How does a small protein take hold of a surface made of beta strands, where aromatic and greasy side chains lie among polar and charged ones? It has to cover the oily parts without leaving a charge or a hydrogen-bonding group stranded. That is the problem posed by our target, a cupin from Mycobacteriaceae, and we follow it through a ranked series of variants of a 68-residue minibinder. Nothing here is measured in a lab: both the structures and the effects are computed.

Here is the target: MTPLAPMNPQRVALTAAAITFAASTALAAPAAATPPRDTQGTILWEMTDAGSDYIFREITIAPGGSTGWHSHPGQLLATVKEGVLLHNRADCSVDGFYVAGQDISEKGGPGYVHIGRNVGPTPLVLQVLYINPAGAPLADDAPDPGCGFA

And here is the starting binder: NIPKIKIINPNITIDAVKTIISFLERWKESKKAAVAGLTNLHLDISVPILEIKIAQFKELLAEMEARQ

The predicted pose of the binder on its target:
Amino acid sequence: MTPLAPMNPQRVALTAAAITFAASTALAAPAAATPPRDTQGTILWEMTDAGSDYIFREITIAPGGSTGWHSHPGQLLATVKEGVLLHNRADCSVDGFYVAGQDISEKGGPGYVHIGRNVGPTPLVLQVLYINPAGAPLADDAPDPGCGFA
Amino acid sequence: NIPKIKIINPNITIDAVKTIISFLERWKESKKAAVAGLTNLHLDISVPILEIKIAQFKELLAEMEARQ
């Protein structure tokens, strides 16, 4: 009946309970940056005005791909043109699931580390307007927060 | 009279320009609603900037359609 023991991957650590491991040994090594995976982007237009860069980019993420963990120096506005986007915060929680036609806004700043993932079977296409301080990069790569996906 | 925009992708299509216009118009309405206190969204882009970009892309669209 219970056919096997993989009650999710962690059951061996918990039910044996005889295991005296202290979970607190998880001072992680410095986390590596997590670059985009299976992602392509094209800048369609840009302008600079009054100290801000406005950059419009179309991004395509293949099934199973992701943006990697990152933050933005400025606000970004986006629309899902095609496919589905699963969006996570650095605490691993889902803060959005978006389908074609839906609009998204992301605040800027290094304190909002997040990831966009294509968990669907078809390409994800995003149209994105970056509203950046002039000269700033489109994104700042961030360490993997340890959620088990990237 | 309206300054021309700098298009980075020279292969931009009429359909792409139409979706850019739609994008800008939706966010303009979202900004107007936020300014009016109807939503609590904070948007760093202004209505005048959005209006300038919409007008620029509408002029581009008209030029592209005239060349068909």

Each round alters the parent sequence, meaning the best design so far, and is compared with it. Residues belong to the binder unless I assign them to the target.

We begin with Leu24Ile and Asp44Glu, and computed binding goes down sharply. Position 24, in the first helix, only grazes the target's Trp45 with either side chain. Position 44, in a loop, keeps its packing and backbone hydrogen bond with the target's Gln75. Lys53 even gains a salt bridge to the target's Asp49, so the contacts don't explain the loss. We keep the starting sequence.

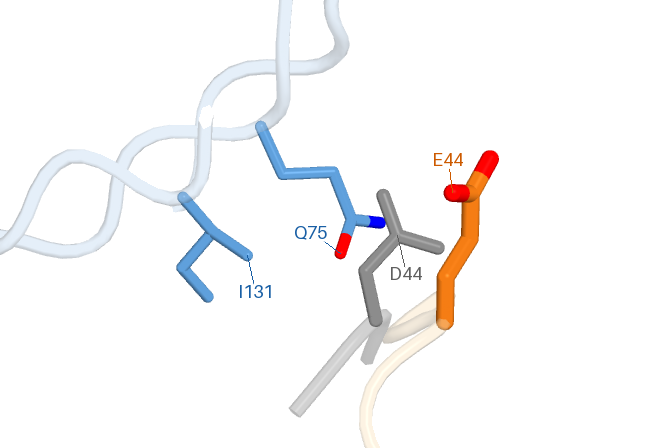
Asp44Glu is shown beside the target's Gln75 and Ile131, with the old side chain gray, the new one orange and target residues blue. These views use one predicted model apiece and draw its polar contacts as dashes; the text counts only contacts that most of the models share.

Round two pairs Thr19Ser with Ser30Lys, and predicted affinity rises. Both sit in the first helix. Serine preserves the hydrogen bond that threonine makes to the target's Gln127. Position 30, previously without a lasting contact, now lies against the target's Asp103 and forms a salt bridge with it. A longer, positive side chain reaching that acid is a plausible cause, though neither change is tested alone. Both enter the parent sequence.

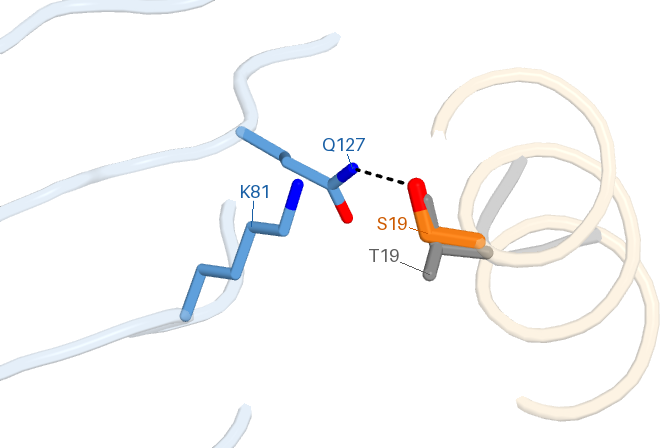
Thr19Ser appears with the target's Lys81 and Gln127.

Next, Ile2Val and Ile49Pro give a predicted loss. Loop position 2 lets go of the target's Met47, and position 49, in the second helix, leaves the target's Tyr54. The backbone hydrogen bond from His42 to the target's Gln75 also disappears. Proline lacks the amide hydrogen that helices use, so it may disturb this region, but the valine could contribute too. Neither is kept.

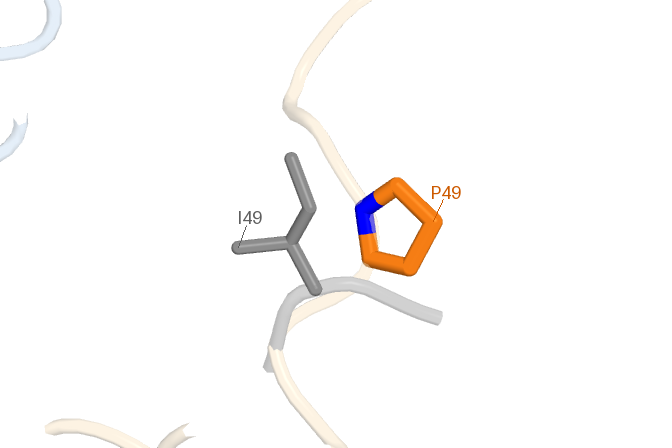
Ile49Pro is shown with the old binder laid onto the new pose.

With Lys30Ile and Asp44Phe, computed binding stays about level. Ile30 still touches the target's Asp103 but cannot form a salt bridge, suggesting that the charge is dispensable, unless the other change compensates. Phe44 retains the hydrogen bond to the target's Gln75, which comes from the backbone and so needs no polar side chain. The parent sequence stands.

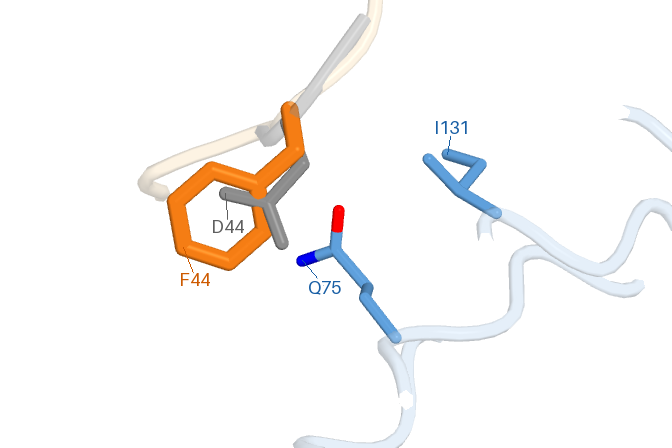
Asp44Phe is drawn with the target's Gln75 and Ile131.

Round five makes a single change, Ile20Tyr, and the modelled interaction gets weaker. From the first helix, isoleucine rests against the target's Trp45 and Phe56. Tyrosine keeps both and adds the target's Leu44, so touching more is no guarantee of improvement. Perhaps its bulk or its hydroxyl suits this oily patch poorly. Isoleucine stays.

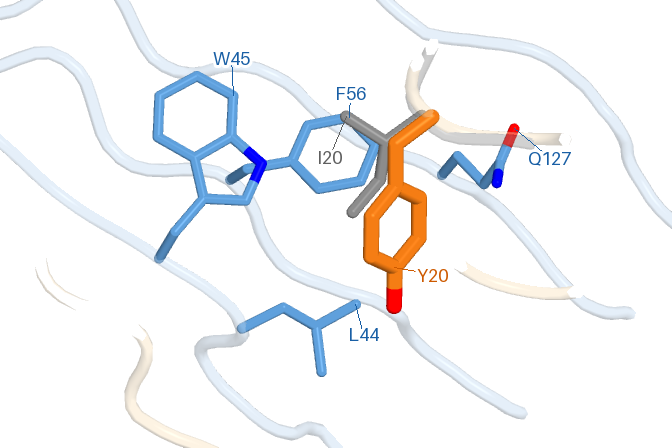
Ile20Tyr sits among the target's Leu44, Trp45, Phe56 and Gln127.

Phe57Leu follows, with a large predicted loss. This second-helix position meets the target's Trp45 either way, while elsewhere Ile2 loses the target's Met47 and Trp27 loses the target's Ser105. The likely reading is that an aromatic ring fits against tryptophan in a way that a smaller, branched side chain cannot. We retain phenylalanine.

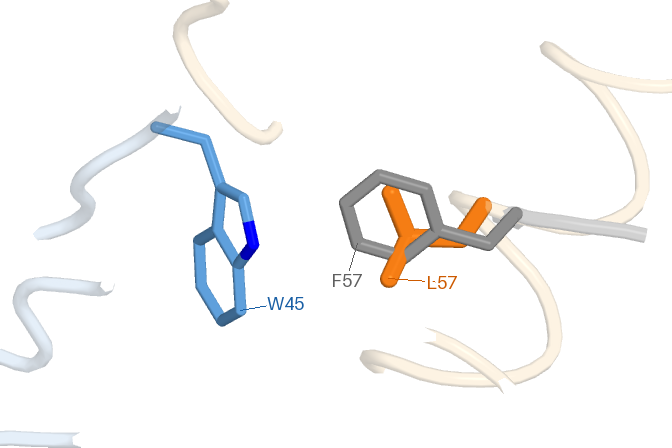
Phe57Leu is seen next to the target's Trp45.

In round seven, Phe23Ala, predicted affinity falls steeply. Phenylalanine reaches from the first helix to the target's Phe56, Leu77, Ala78, Thr79, Gln127 and Leu129. Of these, alanine just brushes Gln127. Trp27 takes over part of the vacated surface but gives up the target's Ile104 and Ser105. The ring at 23 appears to anchor the helix on this largely nonpolar patch, and it stays.

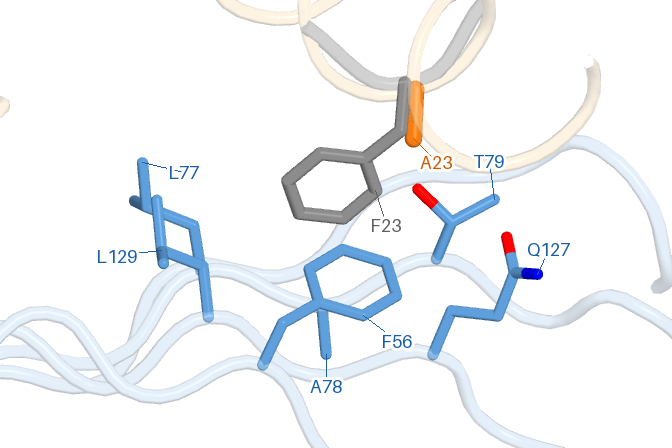
Phe23Ala is shown with the target's Phe56, Leu77, Ala78, Thr79, Gln127 and Leu129.

Now take Leu41Gln and His42Thr, which leave predicted affinity much the same. Loop position 41 hardly reaches the target's Ser105 in either form, and position 42 keeps its backbone hydrogen bond to the target's Gln75. Neither side chain seems to do much at the interface, and neither change is carried forward.

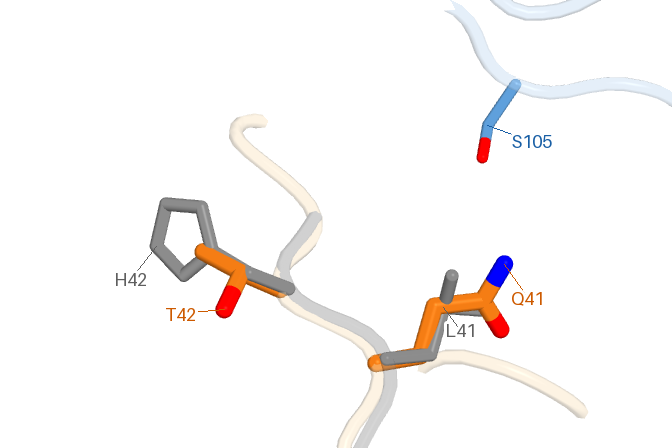
Leu41Gln and His42Thr appear with the target's Ser105.

Round nine combines Phe23Leu and Ile45Val, and the modelled interaction gets much weaker. Of the ring's broad footprint, leucine retains only the target's Leu77 and Leu129. In the loop, valine holds the target's Ile131 but loses the target's Tyr54. Both replacements are still hydrophobic, so size and shape probably matter, although we cannot divide the loss between them. The parent sequence is unchanged.

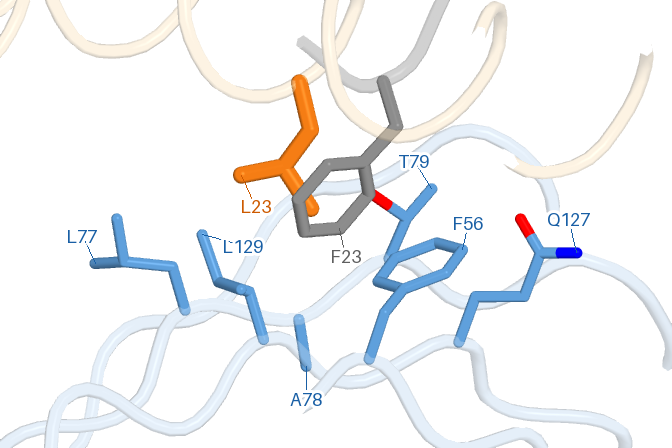
Phe23Leu is drawn against the target's Phe56, Leu77, Ala78, Thr79, Gln127 and Leu129.

For Asn9Leu with Phe57Ile, predicted affinity is far lower. Loop position 9 keeps the target's Leu44 and adds the target's Thr42, while Ile57 still touches the target's Trp45. Those contacts alone reveal little, but the result echoes Phe57Leu, making the missing ring the likelier cause. Both changes are dropped.

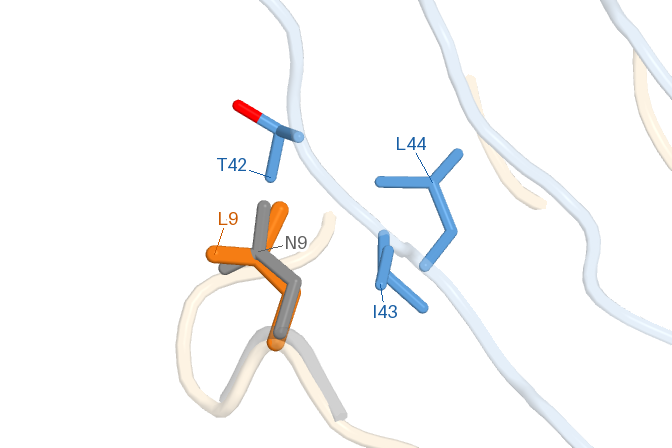
Asn9Leu lies alongside the target's Thr42, Ile43 and Leu44.

Round eleven is Ile49Phe, and computed binding holds steady. The ring maintains isoleucine's contact with the target's Tyr54 and extends to the target's Met47, which Ile2 meanwhile releases. There seems to be room for a larger hydrophobe here, but no net reward, so isoleucine remains.

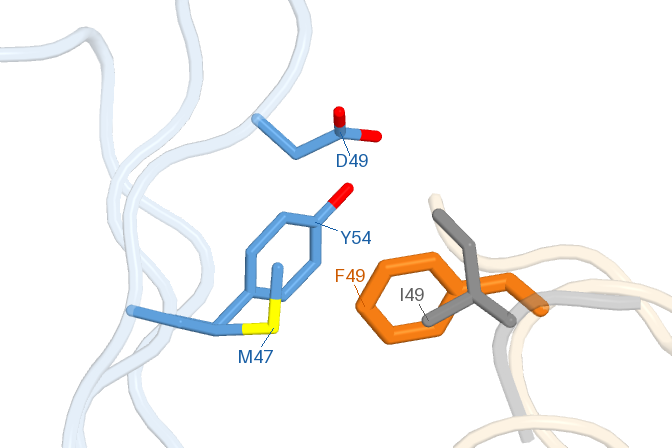
Ile49Phe is shown with the target's Met47, Asp49 and Tyr54.

Then come Lys28Leu and Glu51Lys, with no appreciable predicted gain or loss. These positions, in the first and second helices respectively, make no sustained contact with the target before or after. That is presumably why removing one charge and reversing another matters so little. We move on without them.

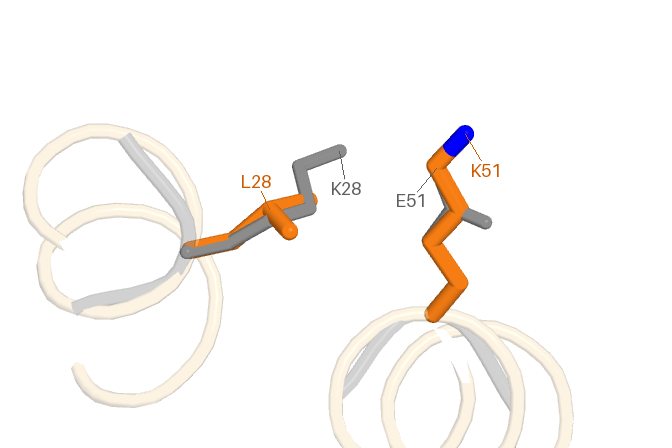
Lys28Leu and Glu51Lys are shown on the binder.

Asp44Gln and Ile49Leu, in round thirteen, leave the modelled interaction about as strong as before. Glutamine loses the target's Ile131 but keeps the packing and backbone hydrogen bond with the target's Gln75. Leucine, like phenylalanine before it, covers the target's Tyr54 and Met47. Apparently 44 needs no negative charge, and 49 accepts several sizeable hydrophobes. The parent sequence carries on.

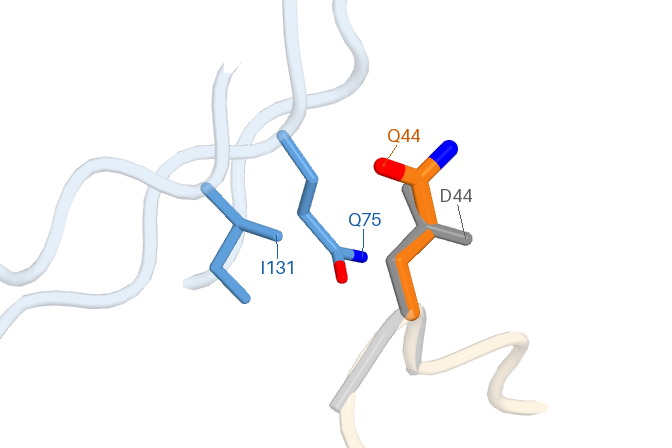
Asp44Gln appears beside the target's Gln75 and Ile131.

With Trp27Leu and Ile49Val, computed binding goes down a long way. From the first helix, tryptophan spans the target's Leu77, Asp103, Ile104 and Ser105, whereas leucine only skims the target's Leu77 and Leu129. Valine, for its part, falls short of the target's Tyr54. Each helix gives up coverage, and either loss could be responsible. Neither change is adopted.

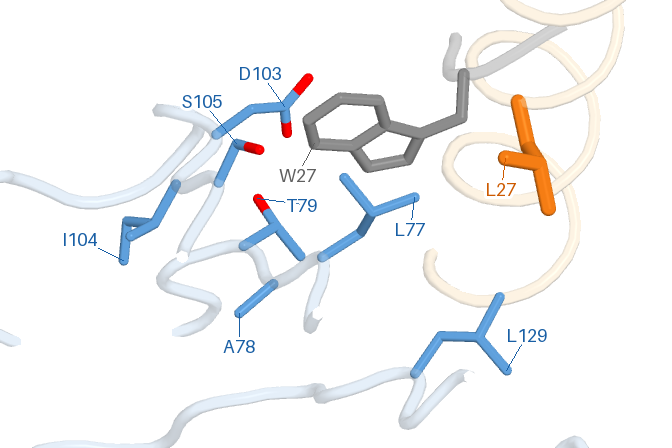
Trp27Leu is drawn with target residues including Leu77, Asp103, Ile104, Ser105 and Leu129.

Round fifteen brings Ile8Leu and Asn9Trp, and predicted affinity scarcely moves. Loop position 8 stops packing against the target's Leu44 and Trp45, but keeps that strand's Ile43 and Glu46, along with the backbone hydrogen bond to its Leu44. Tryptophan at 9 stays on the target's Leu44 and adds the target's Thr42. The preserved backbone pairing may explain this tolerance. We keep the parent sequence.

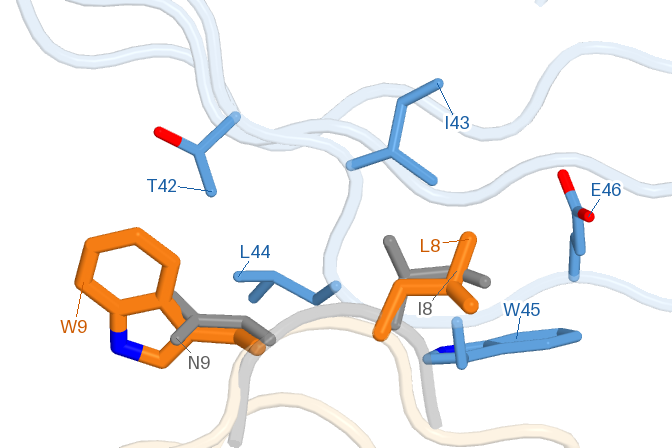
Ile8Leu and Asn9Trp are seen along the target's Thr42, Ile43, Leu44, Trp45 and Glu46.

Leu43Ala, on its own, produces a predicted loss. This loop leucine leans on the target's Leu77, while alanine makes only glancing contact there and with the target's Gln75. Ile49 also slips off the target's Tyr54. Other variants lose the leucine's contact without penalty, so its bulk may matter more for supporting the binder's own shape. Leucine stays.

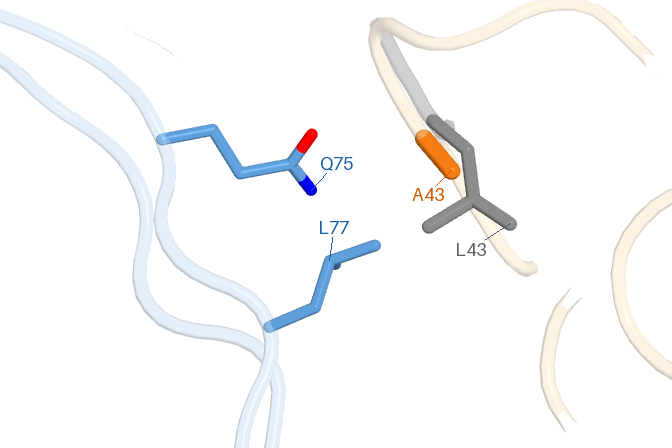
Leu43Ala is shown near the target's Gln75 and Leu77.

Round seventeen is Lys53Met, and the modelled interaction gets stronger. In the second helix, lysine touches only the target's Met47, whereas methionine lies against the target's Trp45, Met47 and Tyr54. A flexible, uncharged side chain plausibly settles among these residues without the cost of burying a charge. Elsewhere, Leu24 meets the target's Trp45, and Ser19 gains a hydrogen bond to the target's Lys81. This variant becomes the parent sequence.

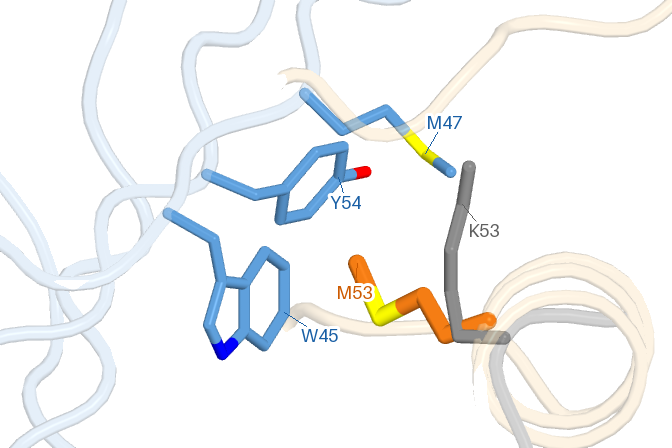
Lys53Met appears with the target's Trp45, Met47 and Tyr54.

With Asn9His, computed binding is essentially unchanged. Histidine preserves the packing and backbone pairing with the target's Leu44 and adds contact with the target's Thr42. As with tryptophan here, the extra reach seems to buy little, and asparagine remains.

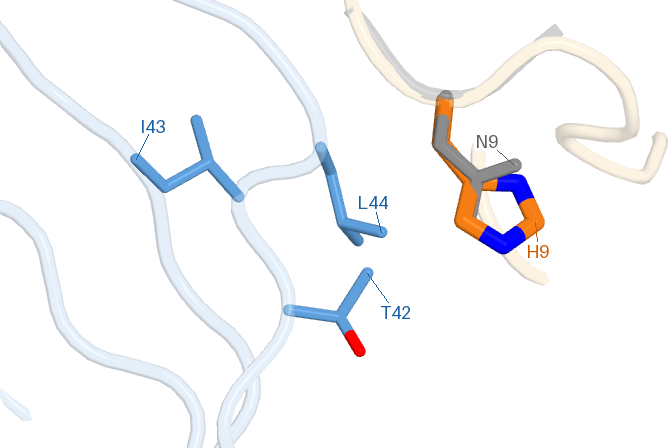
Asn9His is drawn beside the target's Thr42, Ile43 and Leu44.

The best design overall, then, comes from round seventeen and carries Thr19Ser, Ser30Lys and Lys53Met. Its predicted affinity is far higher than that of the starting binder, and its interface is modelled with confidence.

Here is its sequence: NIPKIKIINPNITIDAVKSIISFLERWKEKKKAAVAGLTNLHLDISVPILEIMIAQFKELLAEMEARQ

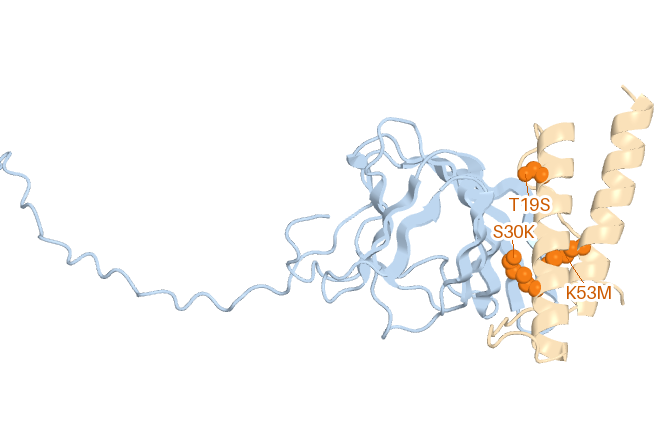
The whole final complex shows the target in pale blue and the binder in pale orange, with side chains that differ from the start as orange spheres.

So what does this target want? The predictions favor aromatic anchors: phenylalanine at 23 on the patch around the target's Phe56, Leu77 and Leu129, phenylalanine at 57 against the target's Trp45, and probably tryptophan at 27. Around these they favor nonpolar side chains that fit, with isoleucine at 20, leucine at 43, methionine over lysine at 53, and, less certainly, something larger than valine at 45 and 49.

On the polar side, the favored design offers the hydroxyl of Ser19 to the target's Lys81 and Gln127, and pairs Arg26 and Lys30 with the target's Asp103, though the charge at 30 may be optional. Positions 8, 9, 42 and 44 hydrogen-bond through their backbones and accept some variety of side chain. The predictions argue against shrinking the anchors, against tyrosine at 20 and against alanine at 43. On the evidence of paired changes only, they also caution against proline at 49 and against combining isoleucine at 24 with glutamate at 44.